Researcher: The target is a phage transcriptional regulator of the RinA family.

Target sequence: MNNYTRQKLQREIRKYYLAKEGLLAIDEKISELEDRKTSIKSLDTSSVPNYGGGSKHEDSLLDIISDLDMLYRNRKIISRSCGIVEKCLDAMPKIERNVILKLYGERCNIEVVKRHFNYEKSAIYGIANKGLEEFGLLLYGED

Starting minibinder sequence: MLSKEEKKAFSKELLKEFKAGLEELLALAKEIEKKGGSKKEKVMIENAFLSAGLPMDFFIDKDGADEIFDLSEKIFKELSAPN

Co-folded model of the target and the binder:
């Protein structure tokens, strides 16, 4: 496996890690908007008629519903993409998967990775090279 | 360890899932374009498109790659259309 292909595989693992963080951010935003939606509906049912203000609560509620629809649909799409990578990672030996995630996904310093796995530097990079090769073979399915 | 046959079937399922994700993203982009979507909505779709392209570089030389490129081009056109 040449250096160009190795760098591409490392980048795909990093993109996966960042996409997983993005999913957490999406879930937080969904939770925030669902709470606001509930609060607006409660105010609407318990408030006196709104004079002269027009449809301010209706416009806010419509914006929230639109934003939630986009967030749910984006979450589904991003989750499917992450699922593709996760299926490859789950098909690998655990140590290979965990080392490439720590090195290339999280981008931990090599000294942190050595302590985490209790291996020497050369062993870590040996496992990482095997992991990148297996990851690439799983994505392509064959030679 | 997966056998050669199992790896081939596995890769076919990954390609199928990747294509389905791009098709869903294209449908979403078309809906937003028809409704005159906000800048916020277009940015959200663009971010989802970038994420959905995670393994694209590895499918580029496989059977079915032309369809993936066609889907990607259609999504880009929808996102770049003037309001």
């Amino acid at each position: 496996m040449n250096n160009y292909t190795r760098q591409k595989l490392q980048r795909e693992i990093r993109k996966y890690y960042l996409a997983k963080e993005g999913l957490l951010a999406i879930d937080e935003k969904i939770s925030e908007l669902e709470d606001r939606k509930t609060s607006i509906k409660s105010l609407d049912t318990s408030s006196v008629p709104n004079y002269g203000g027009g449809s301010k609560h209706e416009d806010s509620l419509l914006d929230i519903i639109s934003d939630l629809d986009m967030l749910y649909r984006n979450r589904k799409i991003i989750s499917r993409s992450c699922g593709i990578v996760e299926k490859c990672l789950d098909a690998m030996p655990k140590i290979e998967r965990n080392v490439i995630l720590k090195l290339y996904g999280e981008r931990c310093n090599i000294e942190v990775v050595k302590r985490h796995f209790n291996y020497e530097k050369s062993a870590i990079y040996g496992i990482a090279n095997k992991g990148l090769e297996e990851f690439g073979l799983l994505l392509y399915g064959e030679d | 360890m997966l056998s050669k046959e199992e790896k081939k079937a596995f890769s076919k399922e990954l390609l199928k899932e990747f294509k389905a994700g791009l098709e869903e993203l294209l449908a979403l982009a078309k809906e937003i374009e028809k409704k005159g979507g906000s800048k916020k909505e277009k940015v959200m779709i663009e971010n989802a498109f970038l994420s959905a392209g995670l393994p694209m570089d590895f499918f580029i030389d496989k059977d079915g790659a032309d369809e993936i490129f066609d889907l990607s081009e259609k999504i880009f056109k929808e996102l770049s259309a003037p309001n």

Modeller: All structures and binding changes here are computed predictions, not measurements.

Researcher: What does p.Met1Ile/p.Leu14Phe/p.Ala48Ile do to the starting binder?

Modeller: It is predicted to be damaging. Binder Leu14 originally rests against target Ile84, Lys87 and Leu139, and binder Ala48 against target Asn74 and Ile78. Larger side chains may crowd these sites, but the variant has no reliable placement to confirm that.

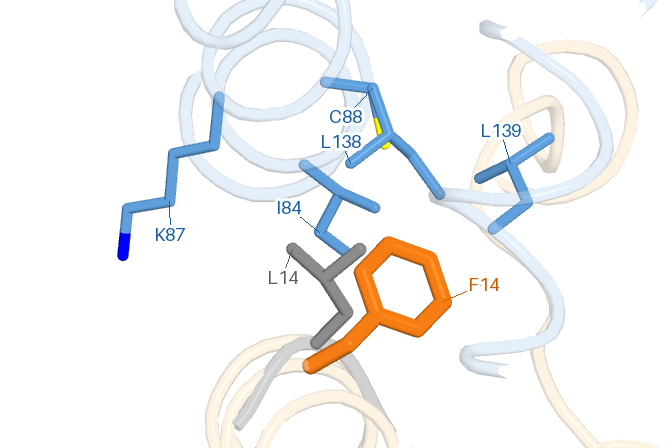
Binder p.Leu14Phe overlaid on the earlier pose near target Ile84, Lys87 and Leu139, with the old side chain gray, the new orange and target residues blue. In every panel, a dashed line is a polar contact in that particular model; the discussion ignores those that don't recur across predictions.

Researcher: And p.Glu24Val/p.Ala48Val?

Modeller: This pair is computed to be unfavorable against the start. Its position on the target is uncertain, but valine cannot keep binder Glu24's salt bridges to target Lys76 and Arg80, and branching at 48 may fit poorly.

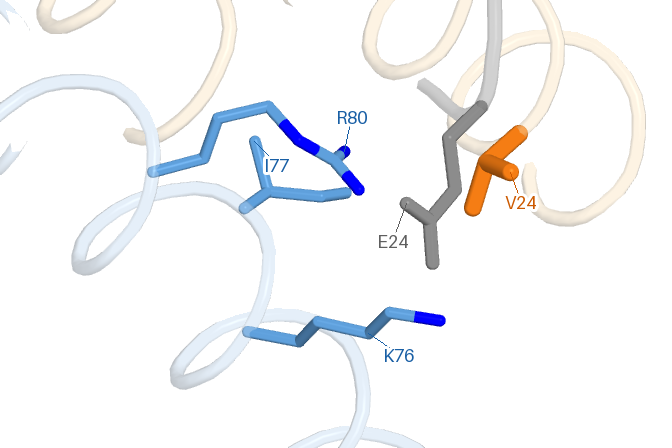
Binder p.Glu24Val overlaid on the earlier pose, with target Lys76, Ile77 and Arg80.

Researcher: What about p.Lys7Gly/p.Phe58Ala?

Modeller: It is predicted to be tolerated, about level with the start, which remains the running best. The binder gives up Lys7's salt bridge to target Glu134 and Phe58's packing against target Lys8, Leu9 and Glu12. New contacts with target Leu138 and Gly141 may compensate.

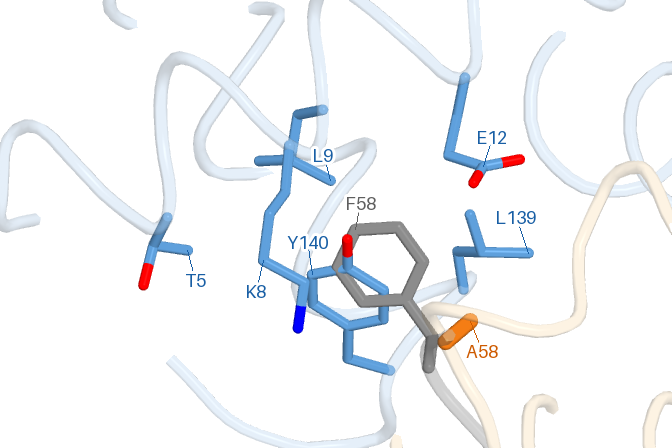
Binder p.Phe58Ala among target Lys8, Leu9, Glu12, Leu139 and Tyr140.

Researcher: How does p.Phe10Leu/p.Asn47Ile/p.Phe58Glu fare?

Modeller: The variant is predicted to be damaging, with no dependable pose. Leucine may cover target Cys88 and Leu138 less fully than binder Phe10, while glutamate at 58 would bring charge to a largely nonpolar site beside target Glu12.

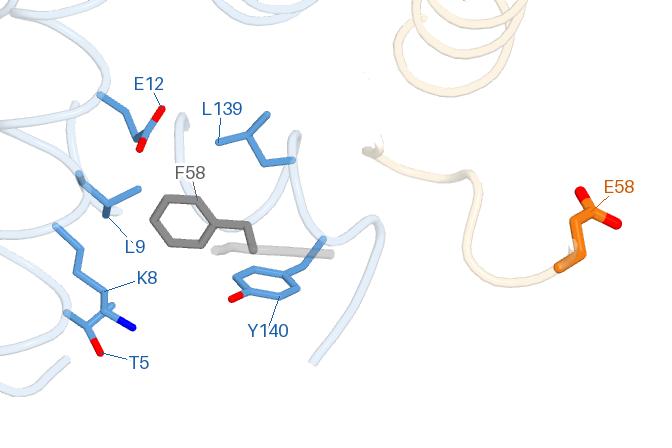
Binder p.Phe58Glu overlaid on the earlier pose, with target Leu9, Glu12 and Tyr140.

Researcher: And p.Phe18Tyr/p.Glu24Leu/p.Ala48Ser?

Modeller: These changes are computed to be unfavorable. The docking is unclear, but leucine removes the charge that pairs with target Lys76 and Arg80, and the added hydroxyls may not suit target Ile84 and Ile78.

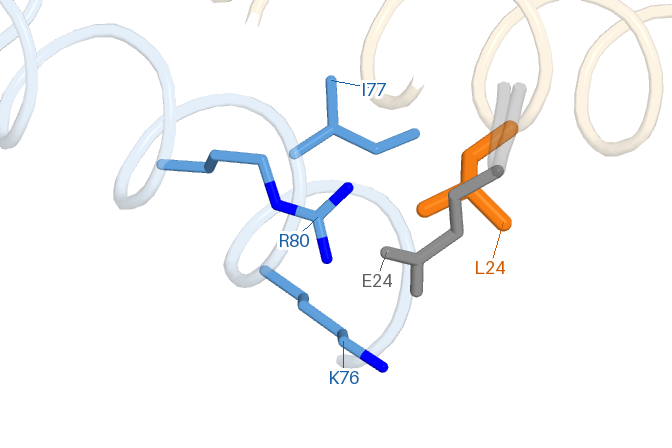
Binder p.Glu24Leu beside target Lys76, Ile77 and Arg80.

Researcher: What happens with p.Phe10Trp/p.Gly53Arg/p.Phe58Gln?

Modeller: It is predicted to be strongly advantageous and becomes the running best. Binder Trp10, with its larger ring and NH donor, reaches target Ala91 and hydrogen bonds to the backbone of target Leu138. The backbone of binder Arg53 bonds to target Lys15, and binder Gln58 trades much of the old packing for a hydrogen bond to target Thr5. No single change can take the credit.

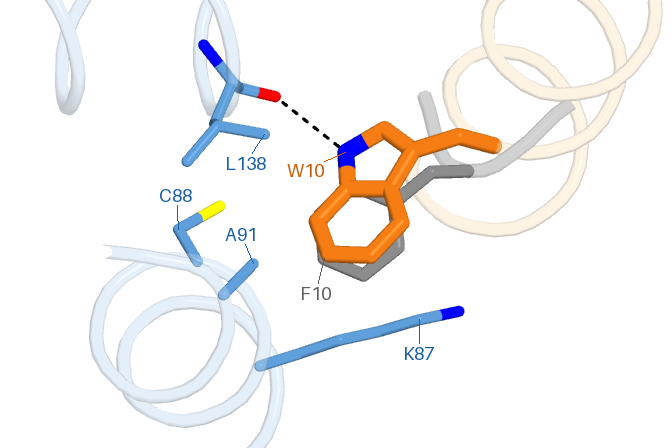
Binder p.Phe10Trp with target Lys87, Cys88, Ala91 and Leu138.

Researcher: From there, what does p.Trp10Lys/p.Arg53Ala/p.Phe59Lys do?

Modeller: It is computed to be highly unfavorable, and no trustworthy complex emerges. Lysines replace rings that lie against target Leu138 and Tyr140, probably exchanging nonpolar packing for charges that are costly to bury.

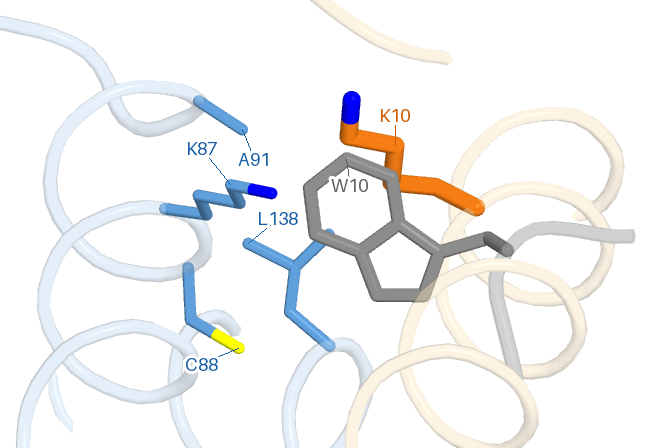
Binder p.Trp10Lys near target Lys87, Cys88, Ala91 and Leu138.

Researcher: And p.Leu28Phe/p.Glu41Gln/p.Ile45Leu?

Modeller: The trio is predicted to be advantageous and carries forward. Binder Phe28 keeps leucine's partners, target Met70 and Arg73, both of which can lie well against an aromatic face. Binder Gln41 adds a hydrogen bond to target Ser66, while binder Leu45 only grazes target Met70. The ring or the amide may help, but neither is isolated.

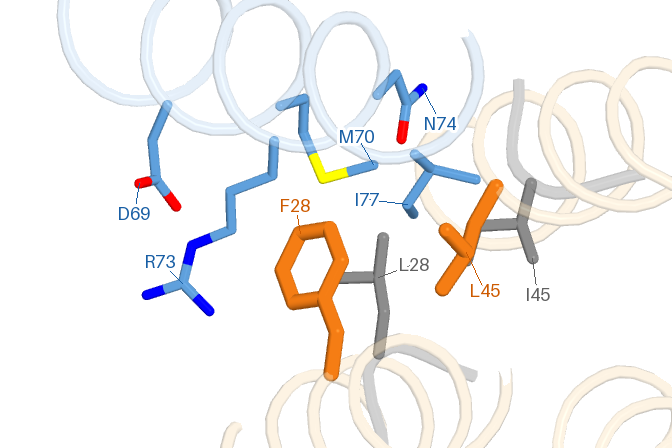
Binder p.Leu28Phe/p.Ile45Leu with target Met70, Arg73, Asn74 and Ile77.

Researcher: What about p.Leu14Gln/p.Ile60Arg?

Modeller: That is predicted to be severely damaging. The polar binder Gln14 keeps target Ile84 but loses Lys87 and Leu139. Binder Arg60 makes no lasting contact, whereas isoleucine shares a backbone hydrogen bond with target Tyr140 and touches Gly141. Both sites seem to prefer nonpolar residues.

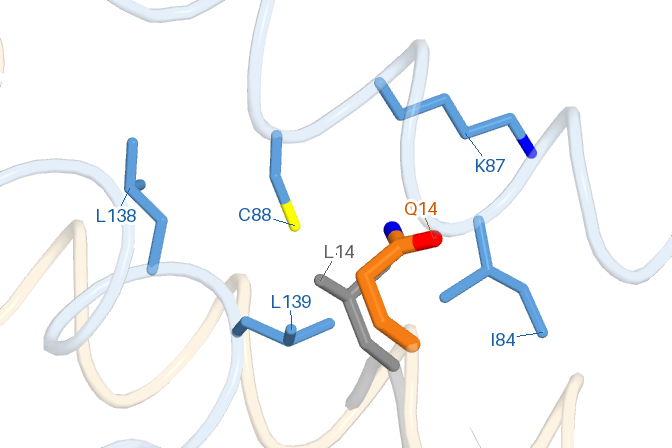
Binder p.Leu14Gln beside target Ile84, Lys87 and Leu139.

Researcher: How does p.Leu14Gly/p.Ala52Ile/p.Phe59Ala compare?

Modeller: It is computed to be very unfavorable, leaving the binder's placement unresolved. Two packing side chains are cut back, and isoleucine may crowd the spot where binder Ala52's backbone bonds to target Ser81.

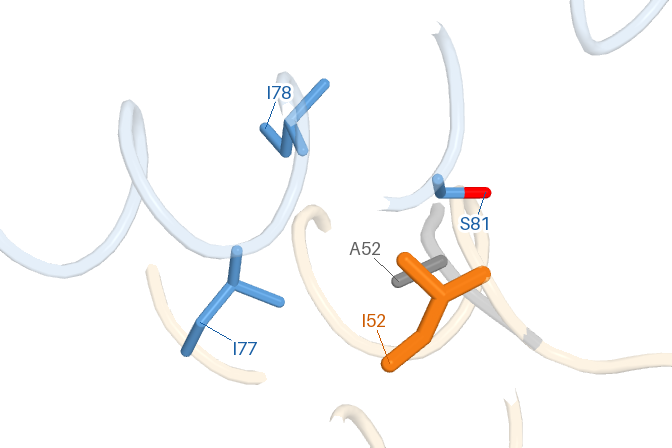
Binder p.Ala52Ile with target Ile77, Ile78 and Ser81.

Researcher: And p.Ala48Trp/p.Leu54Tyr?

Modeller: This variant is predicted to be strongly damaging. Tryptophan probably cannot fit where binder Ala48 meets target Asn74 and Ile78. Binder Leu54 only brushes the target, and without a reliable pose the tyrosine's effect is unclear.

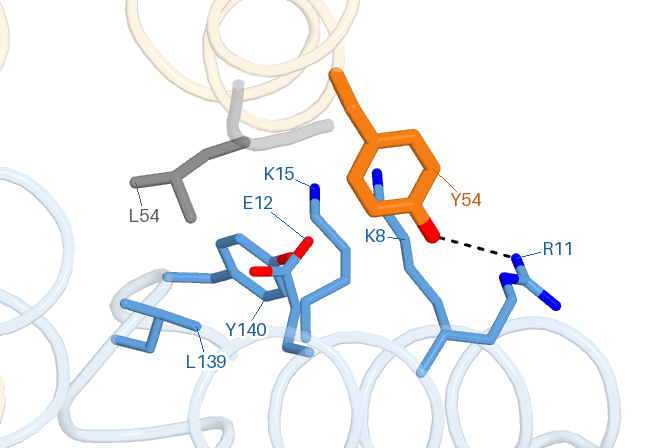
Binder p.Leu54Tyr near target Glu12, Lys15, Leu139 and Tyr140.

Researcher: What does p.Lys8Met/p.Ala52Leu/p.Ile60Lys give?

Modeller: It is computed to be sharply unfavorable, with no settled arrangement. It again enlarges binder Ala52 beside target Ser81 and puts a charge at 60 near target Tyr140. Either could be responsible, as could altering binder Lys8, which touches target Gly141.

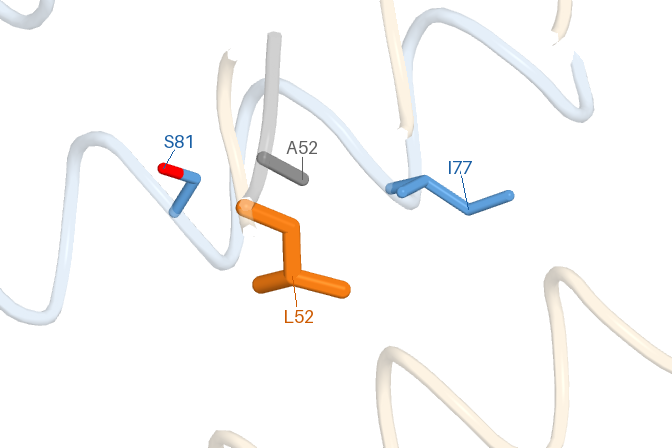
Binder p.Ala52Leu beside target Ile77 and Ser81.

Researcher: And p.Trp10Phe/p.Gln58Ile?

Modeller: The pair is computed to be favorable and gives the new running best. Binder Ile58 adds packing against target Leu9, Glu12 and Leu139, plausibly suiting this largely nonpolar patch better than glutamine. Binder Phe10 exchanges target Ala91 for Cys88, so tryptophan appears dispensable. Binder Leu54 also settles against target Lys15 and Tyr16, its backbone bonding to target Ser81.

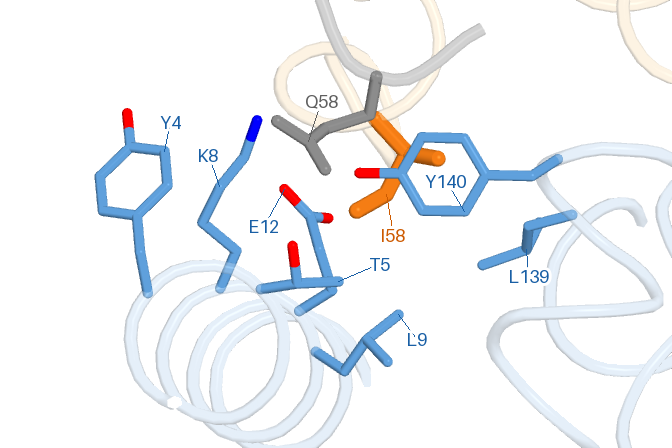
Binder p.Gln58Ile among target Lys8, Leu9, Glu12, Leu139 and Tyr140.

Researcher: What about p.Met1Ser/p.Phe28Leu/p.Ile58Phe?

Modeller: It is predicted to be damaging. Binder Leu28 keeps target Arg73 but loses Met70 and Ile77. Binder Phe58 has the same partners as isoleucine, though binder Leu54's bond to target Ser81 disappears. Either loss may matter.

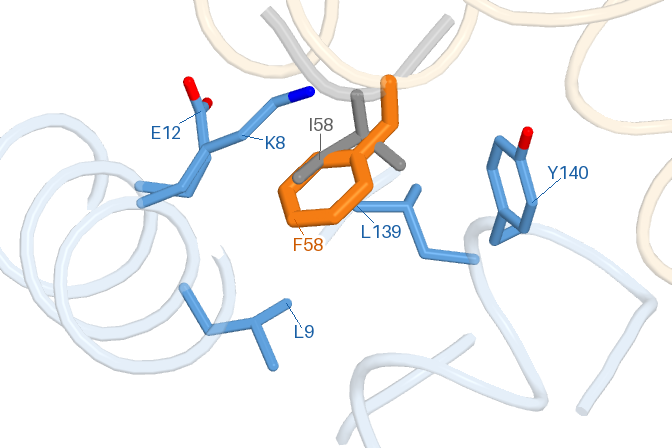
Binder p.Ile58Phe with target Lys8, Leu9, Glu12, Leu139 and Tyr140.

Researcher: And p.Met1Ser/p.Phe28Glu/p.Pro55Ala?

Modeller: The combination is computed to be highly unfavorable, and its pose is uncertain. Glutamate probably replaces the ring poorly against target Met70 and Ile77, while alanine may loosen the binder loop where Pro55 meets target Glu12, Ile84 and Leu139.

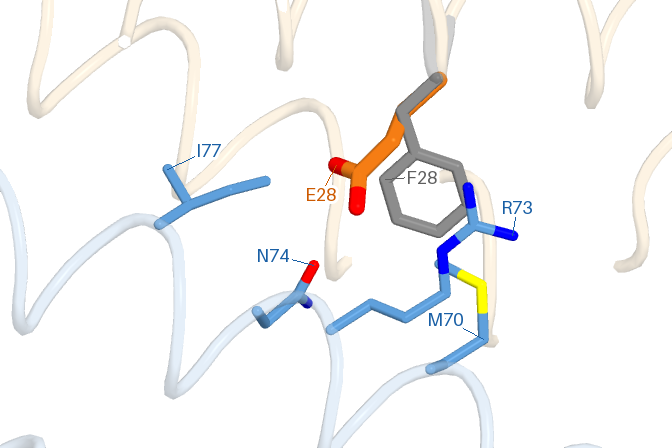
Binder p.Phe28Glu overlaid on the earlier pose, with target Met70, Arg73 and Ile77.

Researcher: How does p.Glu17Tyr/p.Ser51Asn fare?

Modeller: It is predicted to be severely damaging. Binder Tyr17 lies against target Arg80, Ile84 and Lys87 but forfeits the salt bridge to that lysine. Binder Asn51 retains serine's contacts, so the missing charge and binder Leu54's lost hold on target Tyr16 and Ser81 are plausible causes.

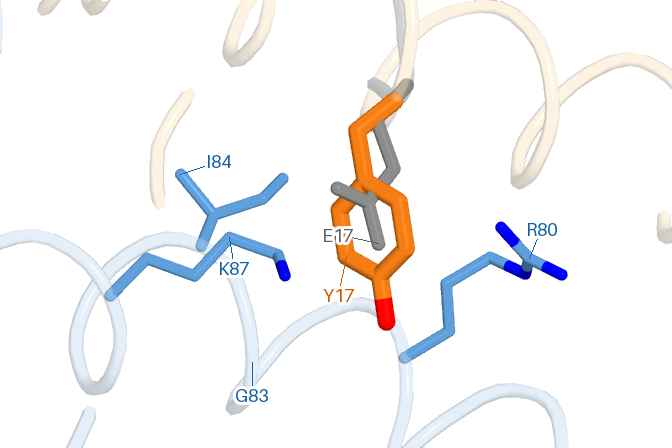
Binder p.Glu17Tyr beside target Arg80, Ile84 and Lys87.

Researcher: What happens with p.Glu17Ile/p.Arg53Phe/p.Lys62Thr?

Modeller: This is computed to be very unfavorable. The salt bridge to target Lys87 goes again, as does binder Leu54's hold on target Tyr16 and Ser81. The short binder Thr62 also loses lysine's hydrogen bonds to the backbone of target Leu139 and Tyr140. Extra packing apparently cannot make up for these losses.

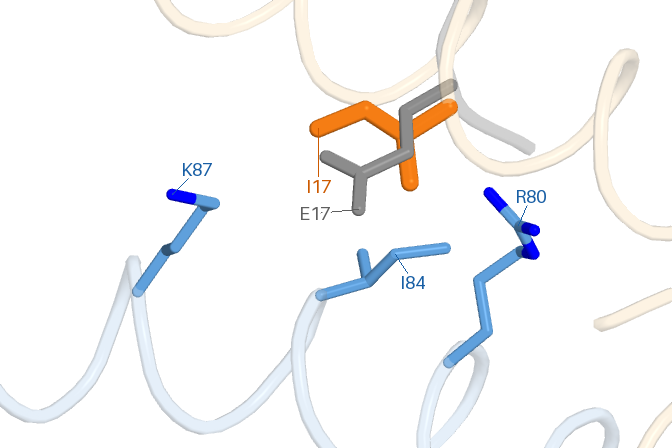
Binder p.Glu17Ile with target Arg80, Ile84 and Lys87.

Researcher: And p.Glu24Asp/p.Ser51Lys?

Modeller: It is predicted to be advantageous and becomes the running best. Binder Asp24 preserves the salt bridge to target Arg80. Binder Lys51 loses a backbone bond to target Ser81, but its long chain reaches target Gly22 while staying on Ile78. The binder also gains packing against target Ile77 and Val85, which may contribute.

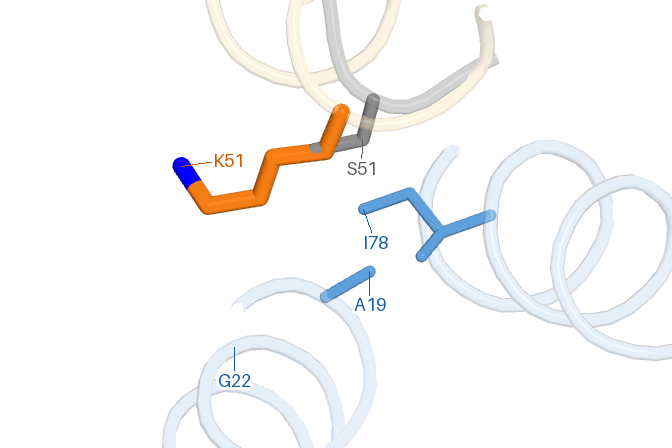
Binder p.Ser51Lys near target Ala19, Gly22 and Ile78.

Researcher: Which design is best overall?

Modeller: That variant, which is computed to be far more favorable than the start. It carries p.Glu24Asp/p.Leu28Phe/p.Glu41Gln/p.Ile45Leu/p.Ser51Lys/p.Gly53Arg/p.Phe58Ile.

Final sequence: MLSKEEKKAFSKELLKEFKAGLEDLLAFAKEIEKKGGSKKQKVMLENAFLKARLPMDIFIDKDGADEIFDLSEKIFKELSAPN

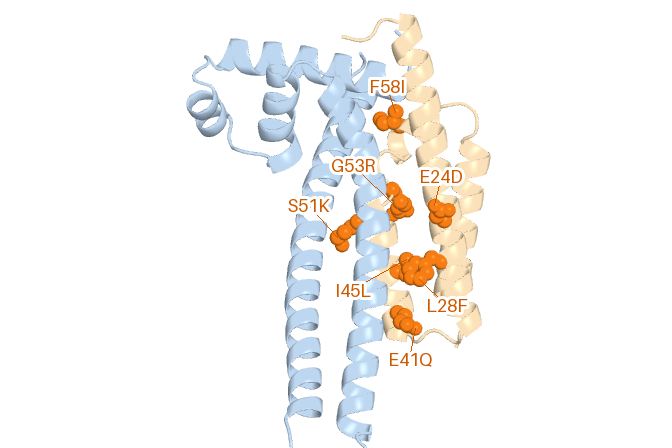
The whole final complex, with the target pale blue, the binder pale orange and side chains that differ from the start as orange spheres.

Researcher: What does this target want from a binder?

Modeller: The predictions favor extended nonpolar packing: an aromatic at binder position 10 against target Cys88 and Leu138, leucine at 14 against target Ile84, phenylalanine at 28 over target Met70 and Ile77, and isoleucine at 58 against target Leu9, Leu139 and Tyr140. Binder Leu54, Pro55 and Phe59 extend that surface. Around it, they favor acidic residues at 17 and 24 facing target Lys87 and Arg80, and hydrogen bonds from binder Gln41 to target Ser66 and from binder Lys62 to target Tyr140.

They disfavor enlarging binder Ala48 or Ala52, removing the charge at 17 or 24, and placing charges at 10, 28, 59 or 60. Because the changes come in groups, each of these preferences is an inference.